Substitutions in a minibinder against a Mycenaceae CCHC-type domain-containing protein

The site on this CCHC-type domain-containing protein from Mycenaceae posed a mixed chemical problem: one 92-residue binder had to complement a hydrophobic helix, an exposed strand edge, and loops combining prolines with charged groups. Every structure and binding outcome here was computed, and none was measured.

Target sequence: MVQFIAALGGECVYRPRRVELIAEMVPVEARIEEAGTWRAVETDSGIAKGGISGARWVKAVERRTAGQKVAHLKIEFANAAAANHAIDSGVFIQGKSIRVRKSDDEPRRCAKCQSYDGHLAHACHSTVDVCGRCTATHRTGDCMTSEADFRCAICKVSGHGAVSRECPAFHKQQQRRRTRNPTTGYRYIPTDDPRTWATDALAPAQRDERPEMGG

Starting binder sequence: SSERDEEIARLLEAALRSPSLTQFFLMMLRRAYEALGKDNDDPVIIHLPFPDPDSPDPSDVDFHTFVVKDRAQKEAARAATRELIEELEAQQ

In silico complex, binder last:
């Protein structure tokens, strides 16, 4: 055993101190800052007392559209058992059954220059926009190009845009992030319970749609 | 080698008394073995599931992460991983 550990060289322990999950489409009227809210949610959802530590909105309240009724919420759980119960059964907030899932820790791509080098549009040094669909000098959201003329700014080929989830550069970056996170690919937070890491517990197929980048 | 390597080895020995955690560990060792065998210069990141001795919840898993950087280290790590897989499979 000691020789096996030594053969692996230097060690870096990865252990999430807090378990954060995404609660989908939570009513914006929820009083998420009040501790009593989470005590009620625990009771209503069959989660042990103290299993929810708190929450924050995924997007700032100032960025909501007028008349928005629901928003995504990040909920912090005290342990894997509480989190896994929430993934399996959902939670009840404001009398509504809320689906809970792990965050999609997806690669961040600059919306201005399409690079995966770690910056986003607000910190981009480029003086021009590069379209994520056709590589022309306009914002991706303004693109009028047909799919037949798509070109990837990263791969330097025709046939897809940088925005595509089928882009090889996206897959490479996603694999790098998944490799660095020991819980990637599992529906649940892994524990000693085989139901949390056996093959039939793996995450369901993802939608072929890129999440918004740049916050 | 350090006292830390011996401490981690003791945690691993304790973990392998659990049949379910041994199965999880074997699955991760097999993945590590495959990754260490790839012909490239990229570092290999290995995650191994251990019991968390400081957690009040006995079901909690503490992942120990190792970064195996160069070809000589990869070859040594791969050989050690294979030996451990064979030892654990023989105990099953």
């Amino acid at each position: 055993m000691v020789q096996f550990i030594a053969a692996l060289g230097g060690e870096c322990v990865y252990r999430p101190r807090r378990v954060e999950l995404i609660a989908e489409m939570v009513p914006v009227e929820a009083r998420i800052e009040e501790a009593g809210t989470w005590r009620a949610v625990e009771t209503d959802s069959g989660i042990a007392k103290g299993g929810i530590s708190g929450a924050r909105w995924v997007k700032a309240v100032e960025r909501r559209t007028a008349g928005q009724k629901v928003a995504h919420l990040k909920i912090e759980f005290a342990n894997a058992a509480a989190a896994n119960h929430a993934i399996d059964s959902g939670v009840f907030i404001q009398g509504k059954s809320i689906r809970v899932r792990k965050s999609d820790d997806e690669p961040r791509r600059c919306a201005k220059c399409q690079s995966y080098d770690g910056h986003l549009a607000h910190a981009c040094h480029s003086t021009v926009d590069v379209c994520g669909r056709c590589t022309a000098t306009h914002r991706t959201g303004d693109c009028m190009t047909s799919e037949a003329d798509f070109r990837c700014a990263i791969c330097k080929v025709s046939g897809h845009g940088a925005v595509s989830r089928e882009c090889p550069a996206f897959h490479k970056q996603q694999q790098r992030r998944r490799t660095r996170n020991p819980t990637t690919g599992y529906r649940y937070i892994p524990t000693d319970d085989p139901r949390t890491w056996a093959t039939d517990a793996l995450a369901p197929a993802q939608r072929d749609e890129r999440p918004e980048m740049g916050g | 080698s350090s006292e830390r390597d011996e401490e981690i080895a003791r945690l691993l020995e304790a973990a392998l008394r659990s049949p379910s955690l041994t199965q999880f560990f074997l699955m991760m060792l097999r993945r590590a073995y495959e990754a260490l065998g790839k012909d490239n210069d990229d570092p290999v990141i290995i995650h191994l599931p251990f019991p968390d001795p400081d957690s009040p919840d006995p079901s909690d898993v503490d992942f120990h992460t190792f970064v195996v950087k160069d070809r000589a280290q990869k070859e040594a790590a791969r050989a050690a991983t294979r030996e451990l897989i064979e030892e654990l499979e023989a105990q099953q």

Each mutant was made from, and compared with, the working design, initially the starting binder.

1. The first mutant changed binder E to K at position 6, F to V at 66 and A to L at 80. E6 had touched target V2; F66, target I5, L8 and E11; and A80, target F4. Computed binding went down. K6 had no steady partner, V66 lost target I5, and L80 met target A7 instead of F4, suggesting poorer coverage of the hydrophobic helix.

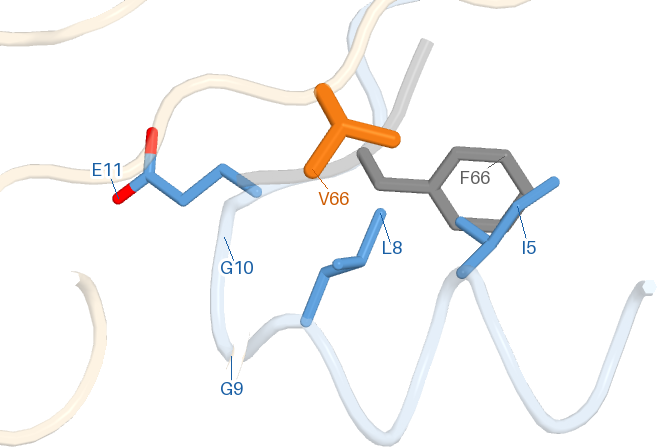
F to V at position 66 beside target I5, L8 and E11, with the old side chain gray, the new orange and target residues blue. Here and below, any dashes link polar atoms that lie close in one sampled model; the text goes by what most predictions agree on, which may be fewer bonds.

2. M became Y at position 28, V became Q at 61 and T became M at 65. M28 had grazed target Y186, V61 had touched target T191, and T65 had hydrogen-bonded to target C12. The modelled interaction got weaker. The binder shifted, pairing M65 with target V13 and pulling binder F24 off target P190 and W197, a plausible cost.

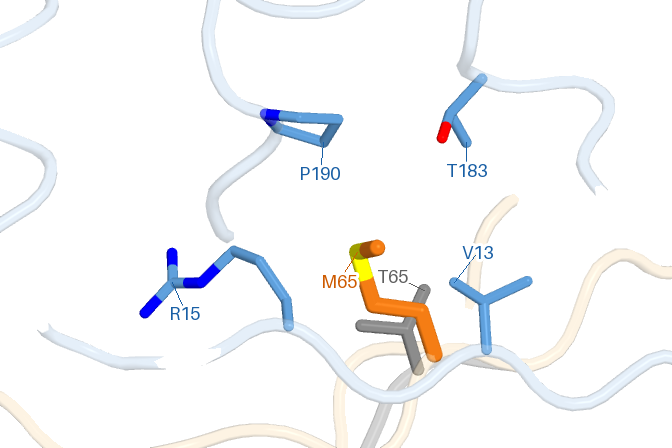
T to M at position 65 near target V13, R15 and P190, with the old binder superimposed on the new pose.

3. The substitutions were F to H at position 24, M to E at 27 and T to I at 81. F24 and M27 had rested on target W197, while T81 had skimmed target F4. Computed binding went down sharply. No reliable complex emerged, perhaps because polar groups suited the tryptophan patch poorly.

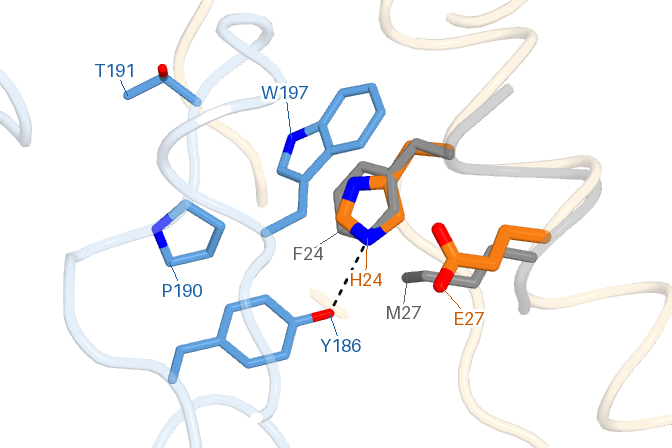
F to H at position 24 and M to E at 27, with target P190 and W197.

4. This mutant combined L to F at position 11, F to W at 63 and A to K at 76. Only F63 had engaged appreciably, pairing with target Y14 and touching target P182, T183 and P190. The mutant was superior by the score and became the working design. W63 kept the backbone bond and traded target T183 for packing against Y14 and P16. Its larger ring may have bridged the prolines better, although it was not tested alone.

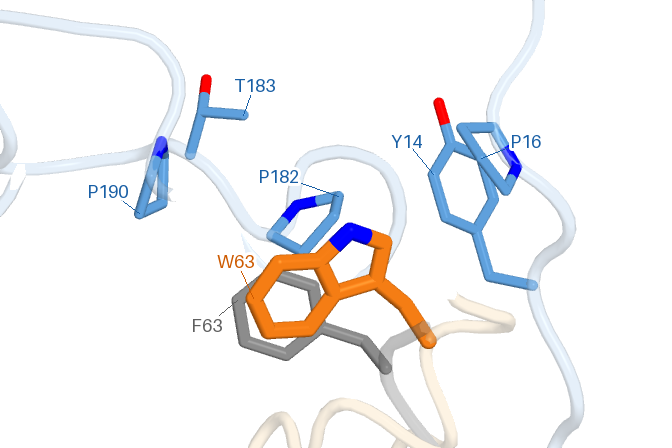
F to W at position 63 among target Y14, P16, P182 and P190.

5. Next came I to A at position 8, S to G at 59 and K to R at 69. I8 had contacted target I5, S59 had brushed target D192, and K69 had lacked a steady partner. The set was predicted to be very harmful. G59 gained a backbone bond to target D192, but A8 lost target I5, probably leaving a hydrophobic gap.

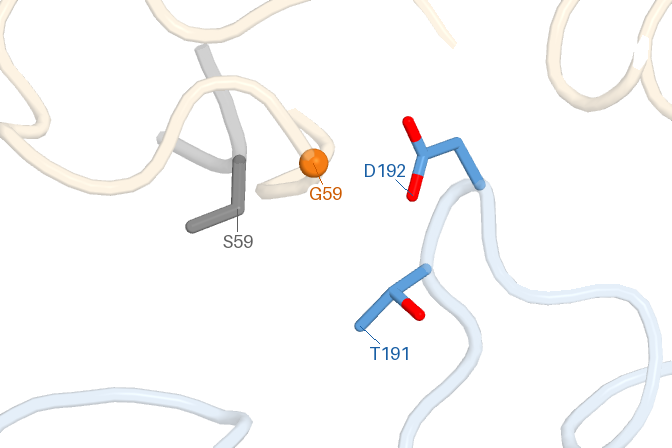
S to G at position 59 beside target T191 and D192.

6. I to A at position 8 and S to G at 59 recurred, with S to T at 20, where serine had hydrogen-bonded to target D192. The modelled interaction got much weaker. T20 touched target D192 and P194 without that bond, and A8 made no steady contact. The repeated loss implicated the shared pair without separating its members.

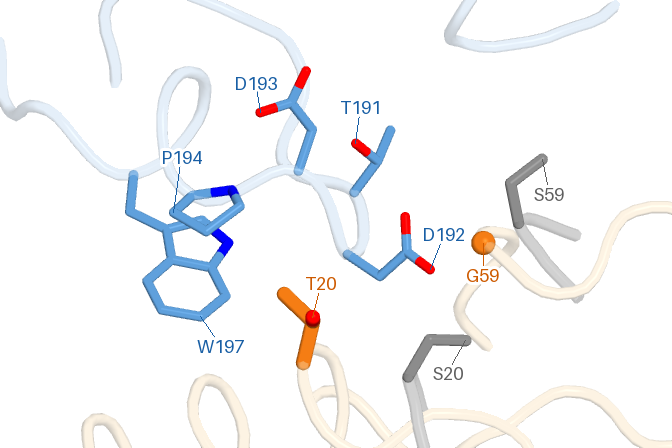
S to T at position 20 and S to G at 59 near target D192 and P194.

7. F became L at position 24, I became F at 45 and H became L at 64. F24 had covered target P190 through D192 and W197; I45, target Q175 and T179; and H64 had hydrogen-bonded to target E11. Computed binding went up, and all three substitutions were carried forward. L24 retained target P190 and W197, F45 met target T179 and R180, and L64 lay against target C12 and Y14. Strand pairing also moved, with binder W63 now bonded to target R15. Better nonpolar packing along the strand may have contributed.

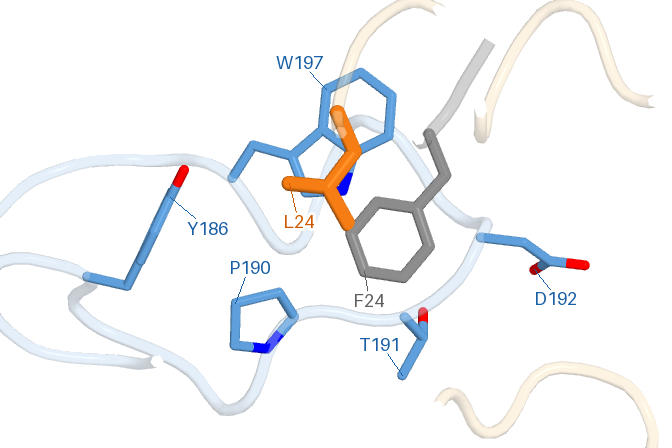
F to L at position 24 beside target P190 and W197.

8. The substitutions were Q to W at position 23, D to W at 62 and Q to S at 73. Q23 had touched target W197, D62 had hydrogen-bonded to target Y14 and salt-bridged target R17, and Q73 had bonded to the backbone of target A7. By the score, this mutant was inferior. W62 merely lay against target R15 and P16, and S73 disengaged, so lost polar bonds were a likely cause.

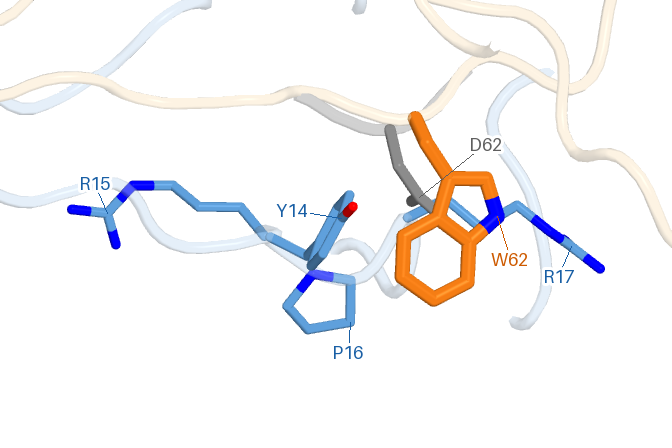
D to W at position 62 beside target Y14 through R17.

9. This mutant carried L to W at position 24, F to I at 50 and D to L at 62. L24 had contacted target P190 and W197; F50, target Y14; and D62, target Y14, P16 and R17. The modelled interaction weakened. W24 added target T191 and D192, but L62 gave up the salt bridge and hydrogen bonds, which perhaps mattered more.

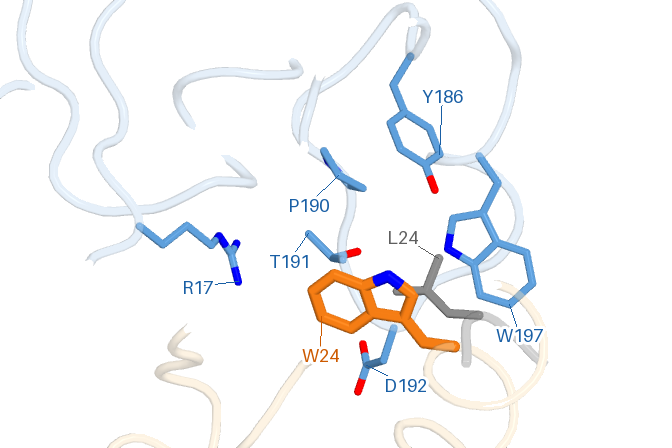
L to W at position 24 near target P190, D192 and W197.

10. V became H at position 61, D became L at 62 and W became I at 63. V61 had touched target T191, D62 had paired with target R17, and W63 had covered target P182 and P190. Computed binding went far down. I63 kept its backbone bond but left both prolines, probably compounding the lost salt bridge at position 62.

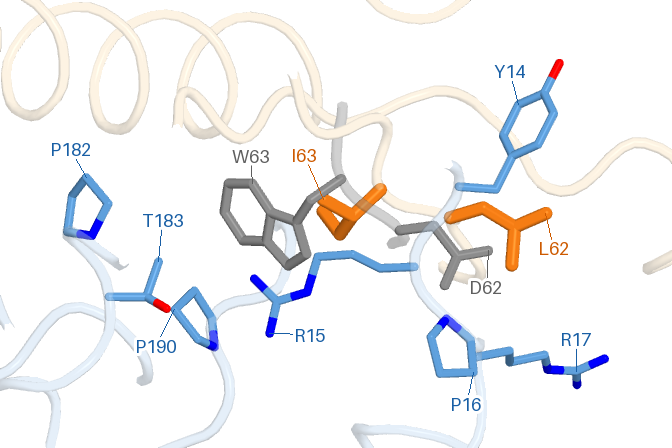
W to I at position 63 and D to L at 62, with target R17, P182 and P190.

11. Next were F to L at position 45, L to P at 48 and D to E at 62, whose partners had included target T179, F4 and R17, respectively. The mutant was greatly inferior by the score and could not be placed reliably. Proline, lacking a backbone NH, may have disrupted the binder's first strand.

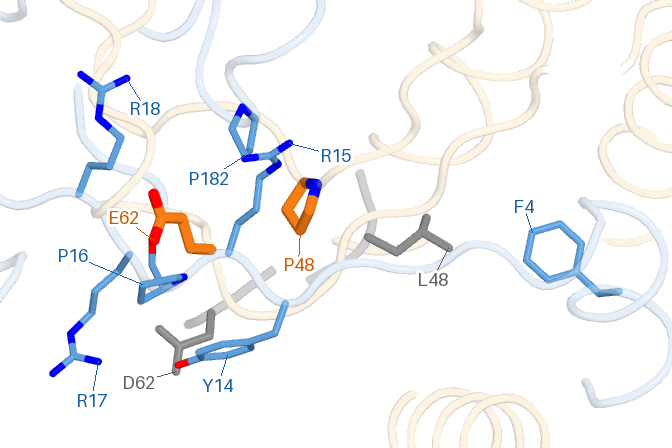
D to E at position 62 and L to P at 48, superimposed on the earlier pose near target F4 and R17.

12. L to A at position 12 accompanied D to E at 62 and W to M at 63. L12 had touched target M1 and I5; D62, target Y14 and R17; and W63, target P182 and P190. Together they were predicted to be severely harmful. The arrangement was uncertain, so contacts could not explain the loss, though two hydrophobic side chains had shrunk.

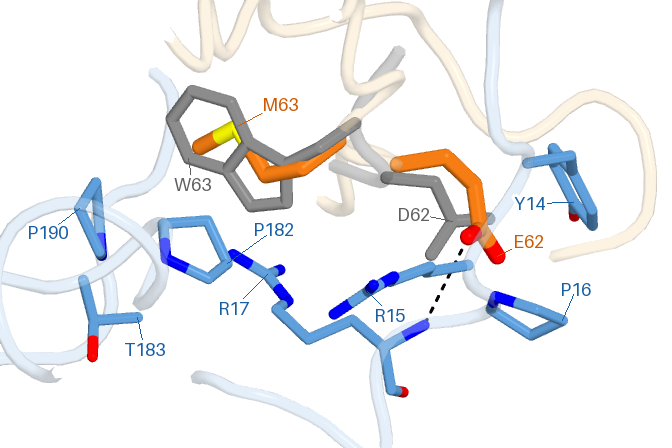
D to E at position 62 and W to M at 63, with target R17, P182 and P190.

13. L became K at position 48, D became N at 60 and K became R at 76. L48 had rested on target F4, D60 had salt-bridged target R17, and K76 had grazed target A7. The modelled interaction got far weaker. K48 left target F4, and N60 touched target R17 without charge pairing. Either loss could have been responsible.

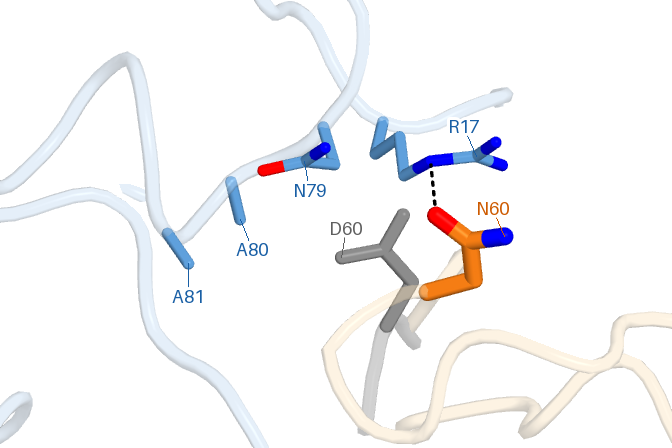
D to N at position 60 near target R17, N79 and A80.

14. The substitutions were E to F at position 6, S to K at 59 and K to E at 76. E6 and K76 had skimmed target V2 and A7, respectively, while S59 had shared a backbone bond with target D192. They were predicted to be harmless, with essentially no change, and were not retained. All three new residues packed against those same partners, and the backbone bond survived, suggesting tolerant positions.

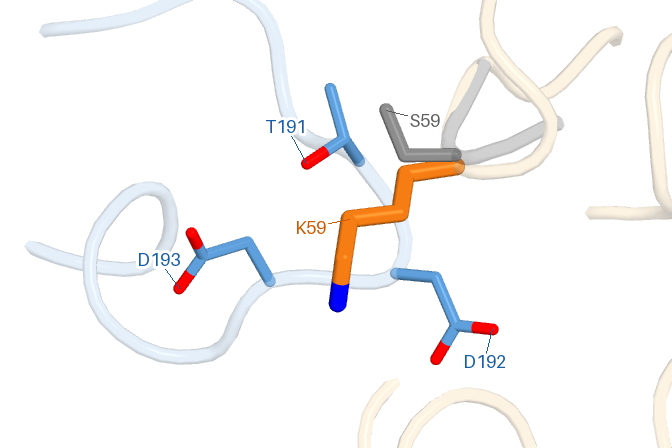
S to K at position 59 beside target D192.

15. This mutant combined L to M at position 48, Q to F at 73 and A to W at 77. L48 had touched target F4; Q73, target A7 through G9; and A77, target L8. Computed binding went down steeply. W77 bonded to the backbone of target A7, but M48 and F73 disengaged, possibly because added bulk disturbed the fit against the helix.

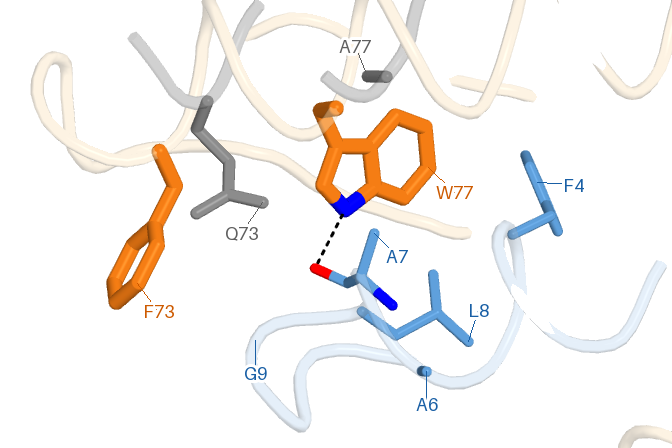
A to W at position 77 and Q to F at 73 near target A7 and L8.

16. A became V at position 9, L became D at 24 and Q became S at 73. A9 had contacted target M1; L24, target P190 and W197; and Q73, target A7 through G9. The score marked this mutant as far inferior. No dependable complex was predicted. As in mutant 3, polarity beside target W197 was a possible cause.

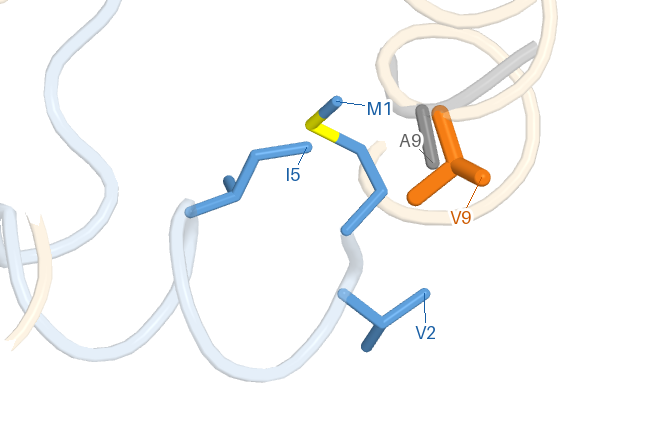
A to V at position 9, superimposed on the earlier pose near target M1, V2 and I5.

17. The substitutions were R to Y at position 4, D to E at 57 and F to I at 66. R4 had hydrogen-bonded to target C12, D57 had touched target N79, and F66 had covered target I5, L8 and C12. The modelled interaction weakened greatly. Y4 lost the bond, E57 disengaged, and I66, like V66 earlier, missed target I5, suggesting that the aromatic ring's reach mattered.

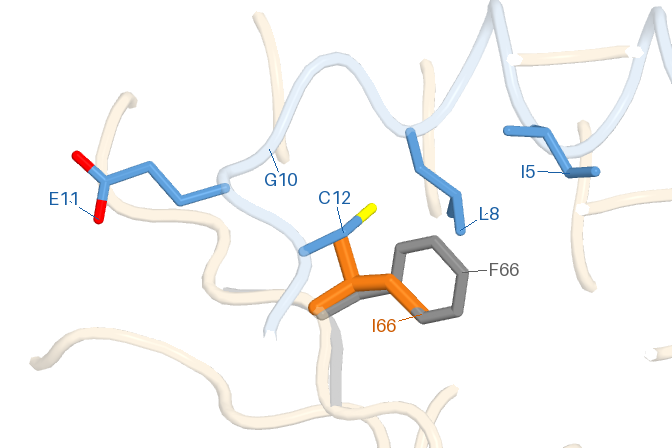
F to I at position 66 near target I5, L8 and C12.

The best design was mutant 7, far superior to the start by the score. It carried F11, W63 and K76 from mutant 4, plus L24, F45 and L64, and its interface was predicted with confidence.

Final binder sequence: SSERDEEIARFLEAALRSPSLTQLFLMMLRRAYEALGKDNDDPVFIHLPFPDPDSPDPSDVDWLTFVVKDRAQKEKARAATRELIEELEAQQ

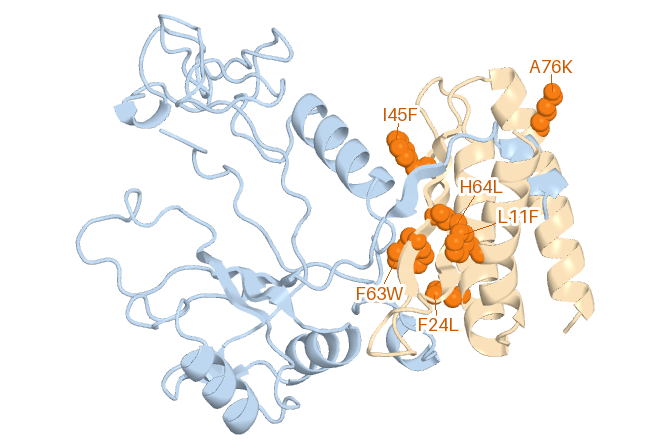
The final complex, with the target pale blue, the binder pale orange and side chains differing from the start as orange spheres.

Because substitutions came in groups, individual preferences remained inferences. The predictions favored a binder strand paired with target V13 and R15, bearing a large aromatic at 63 for target P182 and P190, leucine at 64 for target C12 and Y14, and phenylalanine at 66 for target I5 and L8. They also favored binder I8, L12 and L48 against the hydrophobic helix, Q73 bonding to its end, F45 beside target T179, nonpolar L24 and M27 against target W197, and aspartates at 60 and 62 facing target R17. Changes to avoid were shrinking binder positions 8, 12, 63 or 66, placing charge at 24, 27 or 48, putting proline in the first strand, and replacing either aspartate.